# Mutations in an antibody Fv against a Taibaiella lutea T9SS protein

The target is the T9SS type A sorting domain-containing protein from Taibaiella lutea.

Target sequence (residues named without a prefix): MPPNTEMFRYYSLVAEADVTCQVYDIAGRMVHNETFKASKGGNGMLMDFSSFKNDYYILKLTGKGIEDSYKFKKNNSTNNR

Starting Fv (heavy chain H: and light chain L:, each numbered sequentially): VH: QVQLQQPGSELVRPGASVKLSCKASGYSLALFMTHWVKQRPGQGLEWIGNIFTEKGNINYNEKFKRKATLTVDTSSNTAYMELSSLTSEDSAVYFCTVMVLQYWGQGTSVTVSS VL: DVVMTQTPLSLPVSLGDQASISCRSSQSVEDDDGSNSLHWYLQKPGQSPKLLIYKVGLRLSGVPDRFSGSGSGTDFTLKISRVEAEDLGVYFCSQSKGNPYTFGGGTKLEIK

All structures and outcomes described here are computational predictions rather than measurements.

## H:L31→V, H:Q102→R and L:N99→Y

In the starting design, H:L31 in CDR-H1 rests against target V31, H:Q102 in CDR-H3 lies against L46 and hydrogen-bonds to its backbone, and L:N99 in CDR-L3 has no stable contact. The triple mutant is predicted to bind better and becomes the working design.

H:R102 keeps the L46 interactions and adds a salt bridge to E34, H:V31 meets target F52, and L:Y99 finds no steady partner. The pose shifts, and L:R59 loses its backbone hydrogen bond to G44. The new charge pair is a plausible source of the gain, though no mutation is isolated.

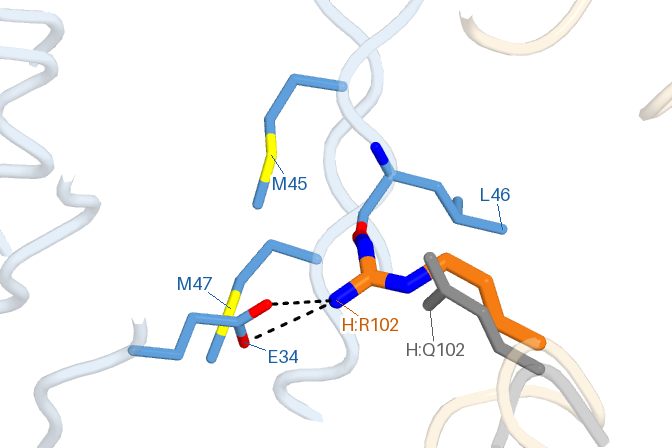
H:Q102→R, with the old side chain in gray, the new one in orange, and target E34, M45, L46 and M47 in blue. Each close-up shows one of several predicted models, with close polar atoms joined by dashes; a bond that most other predictions lack is treated as absent in the text.

## H:Y103→D, L:G57→S and L:S61→K

H:Y103 in CDR-H3 hydrogen-bonds to E34. In CDR-L2, L:G57 grazes Y10 and L:S61 hydrogen-bonds to N43. The calculation strongly disfavors this mutant, so the working design stands.

No reliable binding pose emerges. Aspartate may repel E34, and lysine may be too long for the serine's place beside N43.

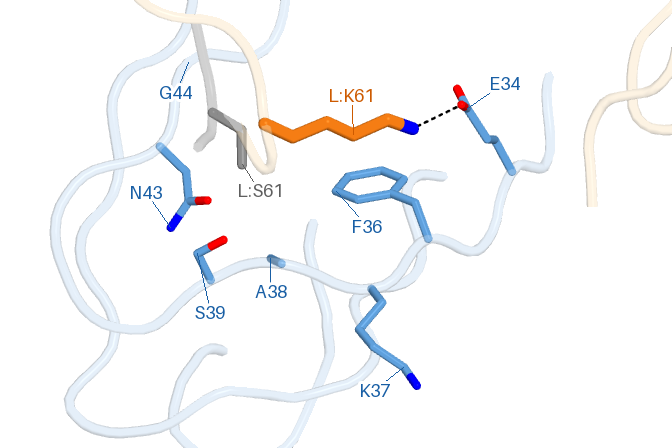
L:S61→K with target E34, F36, K37, A38, S39, N43 and G44.

## H:R102→E

This mutation reverses the charge of the residue that pairs with E34 and hydrogen-bonds to the L46 backbone. Predicted binding is far worse, and the arginine stays.

The Fv can no longer be placed with confidence. Glutamate would face another carboxylate and cannot donate a hydrogen bond, which probably undoes both of the arginine's polar roles.

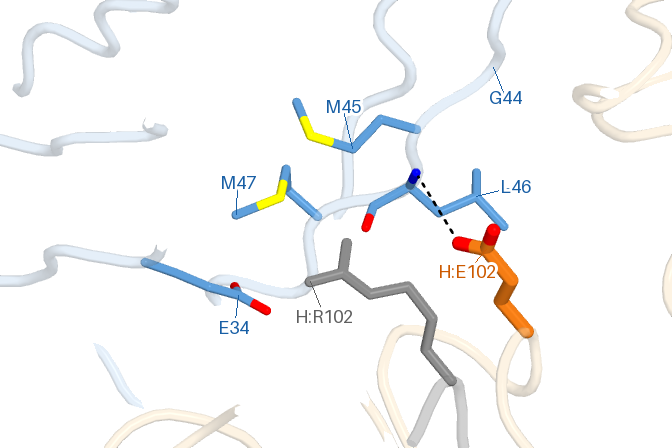
H:R102→E with target E34, G44, M45, L46 and M47.

## H:Y103→R

Arginine replaces the tyrosine that hydrogen-bonds to E34. The mutant is heavily disfavored by the calculation and is dropped.

Its pose is uncertain, even though arginine could in principle pair with glutamate. With H:R102 already engaging E34, an adjacent positive charge may add repulsion while giving up the shape of the ring.

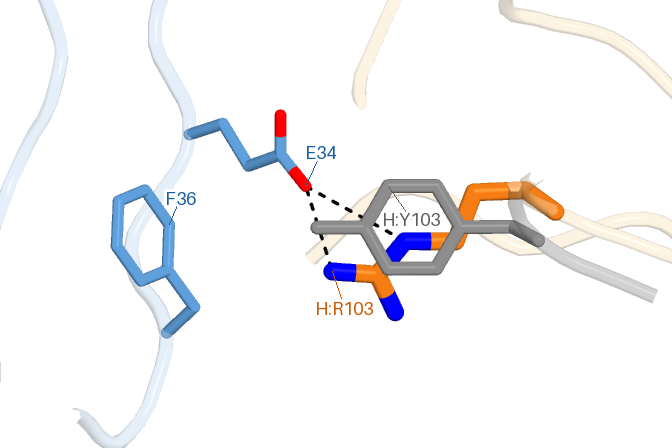
H:Y103→R beside target E34 and F36.

## L:R59→K and L:K97→I

L:R59 in CDR-L2 makes a backbone hydrogen bond to Y10, while L:K97 in CDR-L3 has no lasting contact. The calculation favors the pair, and both mutations enter the working design.

L:K59 preserves the bond, as expected for a main-chain interaction, and L:I97 only brushes N80 and R81. These contacts do not clearly explain the gain, although removing a positive charge near R81 could help.

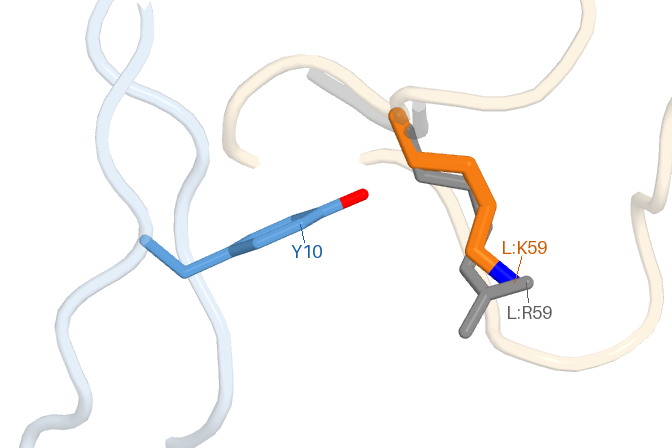
L:R59→K beside target Y10.

## H:F52→Y, L:S37→Q and L:Y54→R

H:F52 in CDR-H2 sits against S51, and L:S37 in CDR-L1 has no regular partner. The framework residue L:Y54 hydrogen-bonds to E6 and lies across E6, F8 and L46. This mutant is predicted to bind much worse and is set aside.

There is no dependable model of its interface. L:Y54→R is the likeliest cause, since it takes a ring away from a partly hydrophobic patch, but the other mutations may contribute.

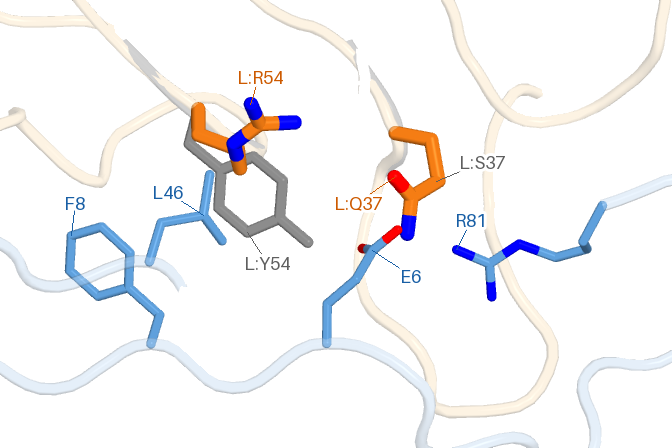
L:Y54→R and L:S37→Q, laid onto the earlier design's pose, with target E6, F8, L46 and R81.

## L:Y99→Q

In the working design, L:Y99 now rests against R81. Changing it to glutamine is strongly disfavored by the calculation, so tyrosine is kept.

The mutant has no well-defined pose. An aromatic face may suit arginine better than an amide does. However, this contact varies between designs and is an incomplete explanation for so large an effect.

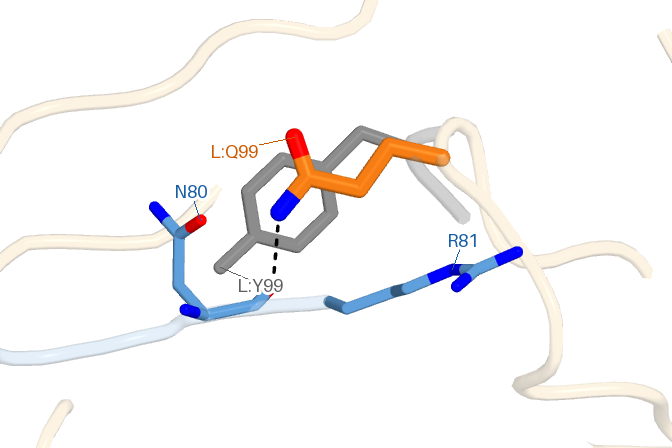
L:Y99→Q beside target N80 and R81.

## H:R102→Y, L:Y54→H and L:L58→W

H:R102 engages E34 and L46, L:Y54 covers E6, F8 and L46, and L:L58 in CDR-L2 lies against F8 and Y10. Together the mutations make predicted binding far worse, and none is retained.

The complex is too uncertain for its contacts to be read. Tyrosine cannot form the salt bridge, histidine may fall short of E6, and tryptophan may crowd the target's aromatic rings.

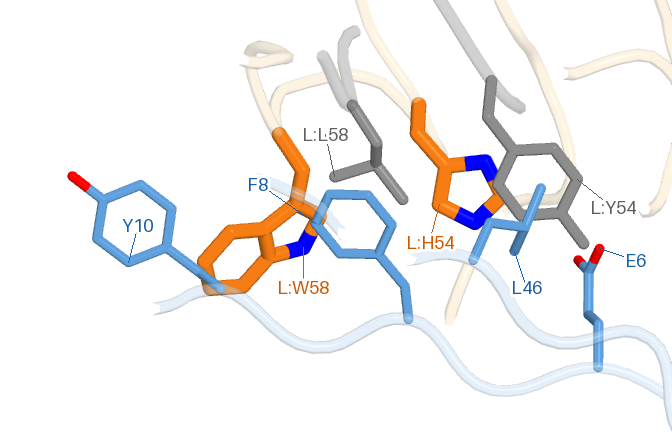
L:Y54→H and L:L58→W with target E6, F8, Y10 and L46.

## H:V31→L, L:G57→F and L:K59→L

H:V31 contacts target F52, L:G57 lies just within reach of Y10, and the L:K59 backbone hydrogen-bonds to Y10. The calculation disfavors this combination by a wide margin, leaving the working design unchanged.

No convincing pose is found. The starting design accommodates H:L31, so suspicion falls more on CDR-L2, where phenylalanine in place of glycine could clash or distort the loop.

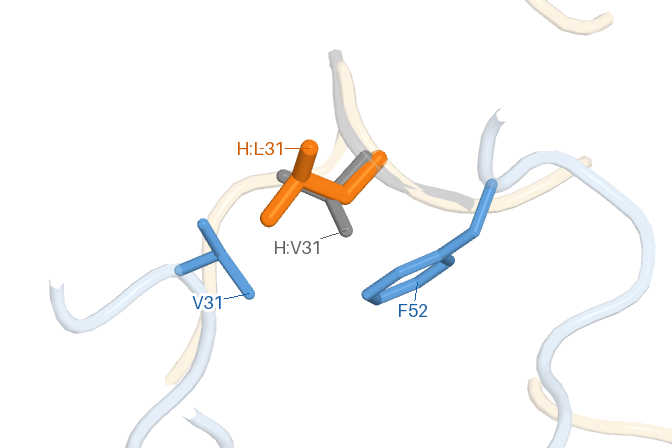
H:V31→L beside target V31 and F52.

## H:M33→R

H:M33 in CDR-H1 makes only glancing contact with S50 and S51. With arginine here, the Fv is predicted to bind better, and the mutation is carried forward.

H:R33 lightly touches D48 as well as the serines. Elsewhere, the H:V31 backbone gains a hydrogen bond to S51, and L:D33 meets P2. Arginine forms no salt bridge in the model, so the benefit may come from longer-range attraction to D48 or a small adjustment of the loop.

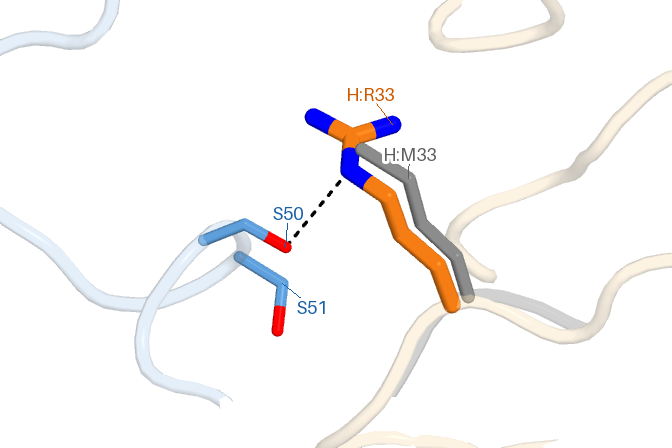
H:M33→R beside target S50 and S51.

## H:F32→W, L:L58→R and L:L60→I

H:F32 in CDR-H1 nestles among target H32, M47, D48 and F52. L:L58 contacts F8 and Y10, and L:L60 skims G44 and L46. The mutant is predicted to bind far worse and is discarded.

Its placement on the target is unresolved. Tryptophan may overfill the phenylalanine's site, and arginine may be a poor substitute for leucine's nonpolar packing, but the effects cannot be separated.

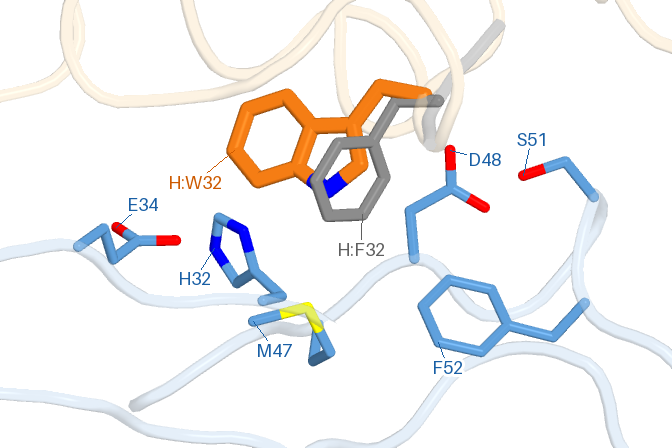
H:F32→W, laid onto the earlier design's pose, with target H32, E34, M47, D48, S51 and F52.

## H:Y27→S

H:Y27 in CDR-H1 has only marginal contact with target H32. The calculation strongly disfavors serine here, and the tyrosine remains.

No trustworthy pose results, which the loss of so slight a contact does not explain. The ring may instead support the loop that presents H:V31 and H:F32.

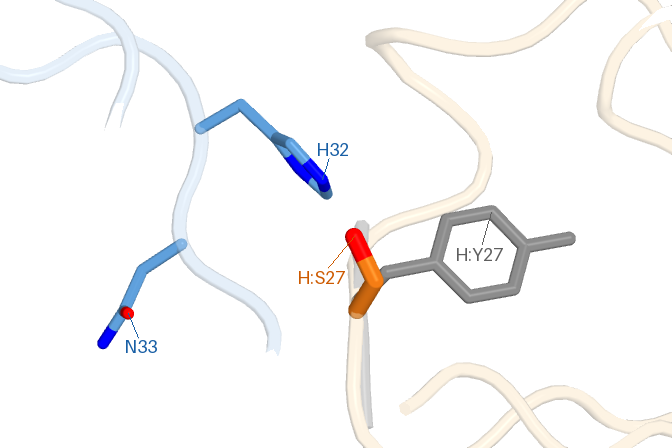
H:Y27→S, laid onto the earlier design's pose, with target H32 and N33.

## H:F32→Y and L:Y54→F

One mutation adds a hydroxyl to the ring among target H32, M47, D48 and F52. The other removes the hydroxyl that bonds to E6. Predicted binding is much worse, so neither is adopted.

H:Y32 hydrogen-bonds to target H32 but loses M47, while L:F54 keeps its packing without the E6 bond. H:V31 loses its bond to S51, and H:V100 no longer contacts E6 or L46. New contacts from H:M99, H:Y103 and L:S61 apparently do not compensate. Either hydroxyl change could be responsible, and gaining a hydrogen bond evidently need not improve an interface.

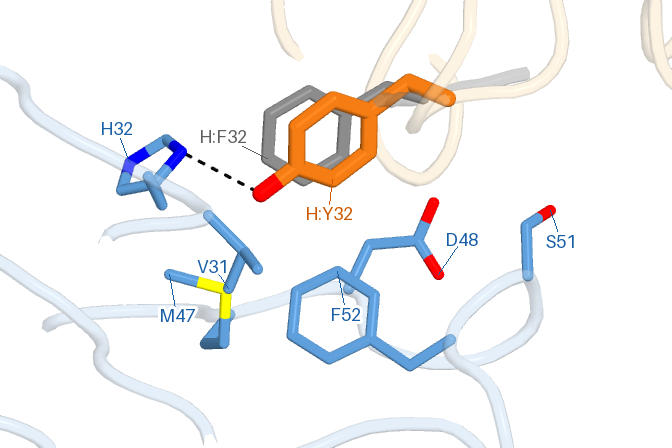
H:F32→Y with target V31, H32, M47, D48, S51 and F52.

## H:G26→R, H:R102→L and L:Y99→T

H:G26 in CDR-H1 grazes N33 and E34, H:R102 bonds to E34 and the L46 backbone, and L:Y99 has no steady contact at this stage. This mutant is sharply disfavored by the calculation and goes no further.

The prediction settles on no clear pose. Leucine cannot make the arginine's polar bonds, and replacing L:Y99 is already costly in the glutamine mutant, so there is more than one likely cause.

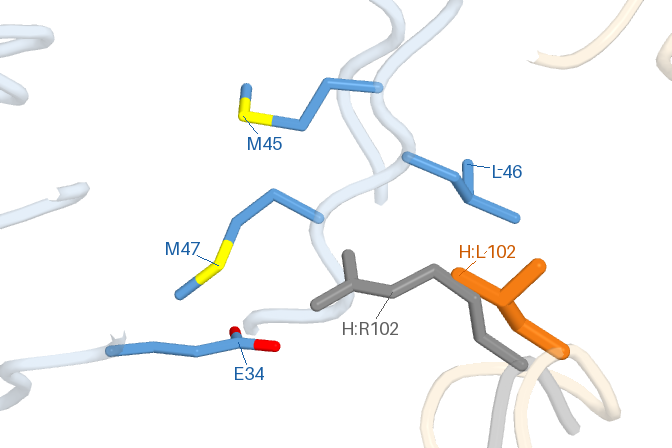
H:R102→L with target E34, M45, L46 and M47.

## L:Y54→E

Glutamate takes the place of the tyrosine that bonds to E6 and lies against F8 and L46. The Fv is predicted to bind far worse, and L:Y54 is retained.

No credible complex is obtained. Glutamate probably repels E6 while leaving the hydrophobic patch uncovered. The arginine, histidine and phenylalanine mutants are also consistent with a need for both ring and hydroxyl, although each carries other mutations.

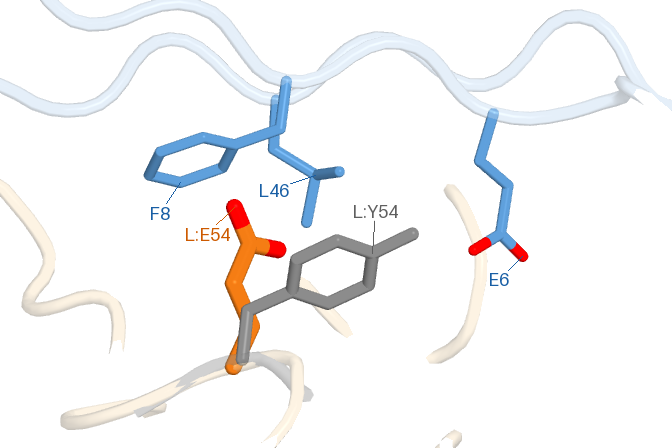
L:Y54→E, laid onto the earlier design's pose, with target E6, F8 and L46.

## H:Y103→I

A branched, nonpolar side chain replaces the tyrosine that hydrogen-bonds to E34. The calculation disfavors it, though less severely than arginine at this position, and the working design stays the same.

H:I103 makes no stable target contact. The H:R102 salt bridge to E34 also disappears, as do the contacts of L:L58 and L:K59 with Y10. This suggests that the tyrosine helps align its neighbor and the wider interface.

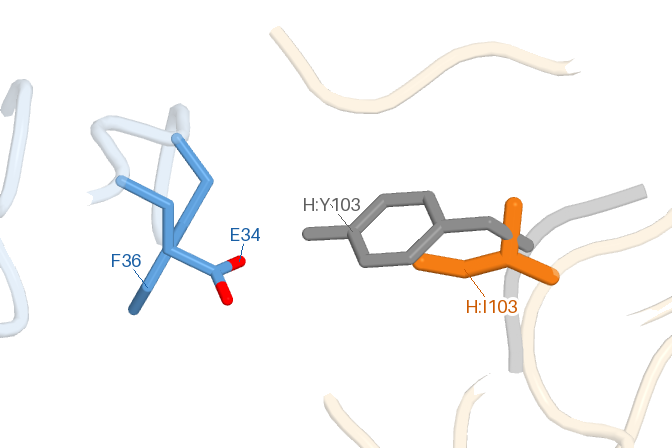
H:Y103→I beside target E34 and F36.

## H:F32→L, H:Y103→W and L:S61→E

H:F32 occupies the site around target M47 and F52, H:Y103 bonds to E34, and L:S61 bonds to N43. Binding is predicted to be much worse, and the mutations are left behind.

The pose cannot be assigned reliably. Leucine may underfill the aromatic site, tryptophan lacks the tyrosine hydroxyl, and glutamate may be too large beside N43, as lysine may also be.

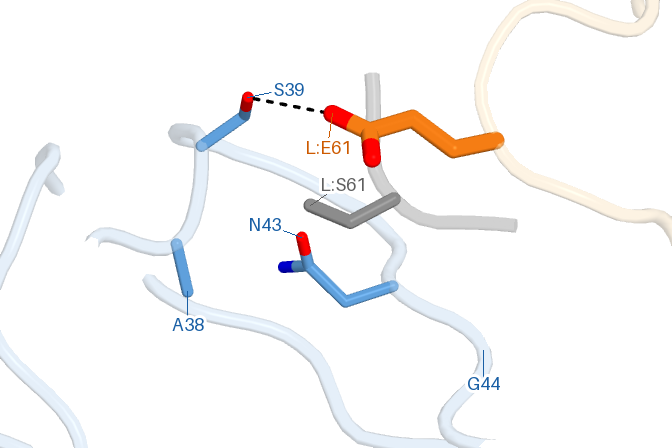
L:S61→E with target A38, S39, N43 and G44.

## H:V100→K

H:V100 in CDR-H3 sits against E6, L46 and D48. Lysine is favored by the calculation and joins the working design.

H:K100 contacts E6 and D48 and forms a salt bridge with E6. L:K55 also gains a salt bridge to E6, while L:D33 loses touch with P2. A long, positively charged side chain probably suits these acidic neighbors better than valine does, even without the L46 contact.

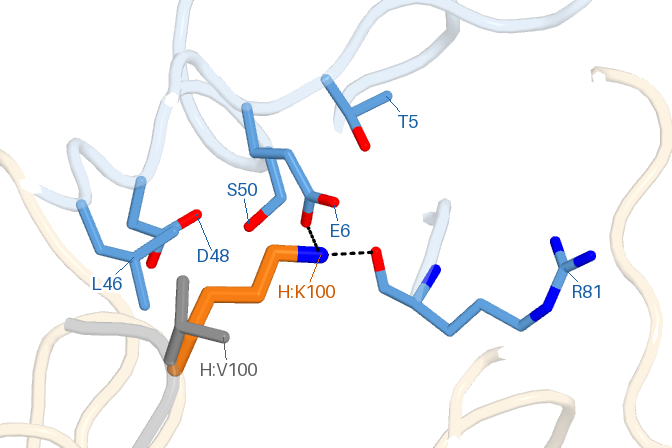
H:V100→K with target T5, E6, L46, D48, S50 and R81.

## The final design and what the target wants

The best design overall carries H:L31→V, H:M33→R, H:V100→K, H:Q102→R, L:R59→K, L:K97→I and L:N99→Y. It is predicted to bind far better than the starting Fv, and its interface is modelled with confidence.

Final sequence: VH: QVQLQQPGSELVRPGASVKLSCKASGYSLAVFRTHWVKQRPGQGLEWIGNIFTEKGNINYNEKFKRKATLTVDTSSNTAYMELSSLTSEDSAVYFCTVMKLRYWGQGTSVTVSS VL: DVVMTQTPLSLPVSLGDQASISCRSSQSVEDDDGSNSLHWYLQKPGQSPKLLIYKVGLKLSGVPDRFSGSGSGTDFTLKISRVEAEDLGVYFCSQSIGYPYTFGGGTKLEIK

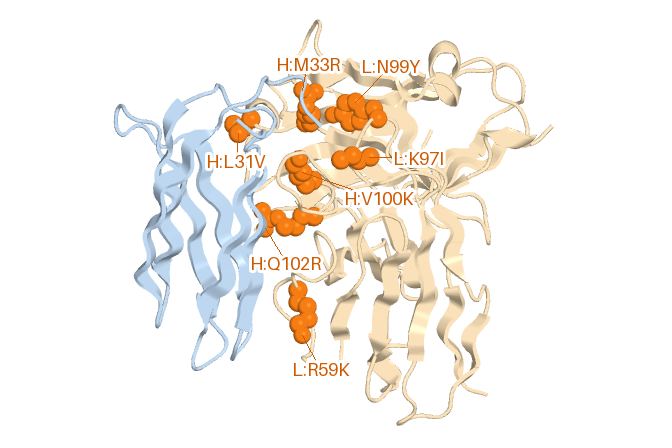
The whole final complex, with the target in pale blue, the binder in pale orange, and side chains that differ from the start as orange spheres.

The predictions favor positive side chains facing the acidic residues on the target's strands: H:R102 at E34, H:K100 and L:K55 at E6, and H:R33 near D48. They also favor tyrosine at H:Y103 and L:Y54, which hydrogen-bond to those same glutamates. Placement matters, since arginine in place of H:Y103 is strongly disfavored.

Nonpolar packing in the favored design comes from H:V31 and H:F32 at target F52, and from L:L58 at F8 and Y10, while the small, polar L:S61 fits beside N43 and G44. Evidence for these preferences comes only from combined mutations. Single mutants support keeping the rings of H:Y27 and L:Y99, despite their light or variable contacts.

The predictions argue against acidic residues facing E6 or E34, against replacing the interface tyrosines and, more tentatively, against larger side chains at H:F32, L:G57, L:L58 and L:S61.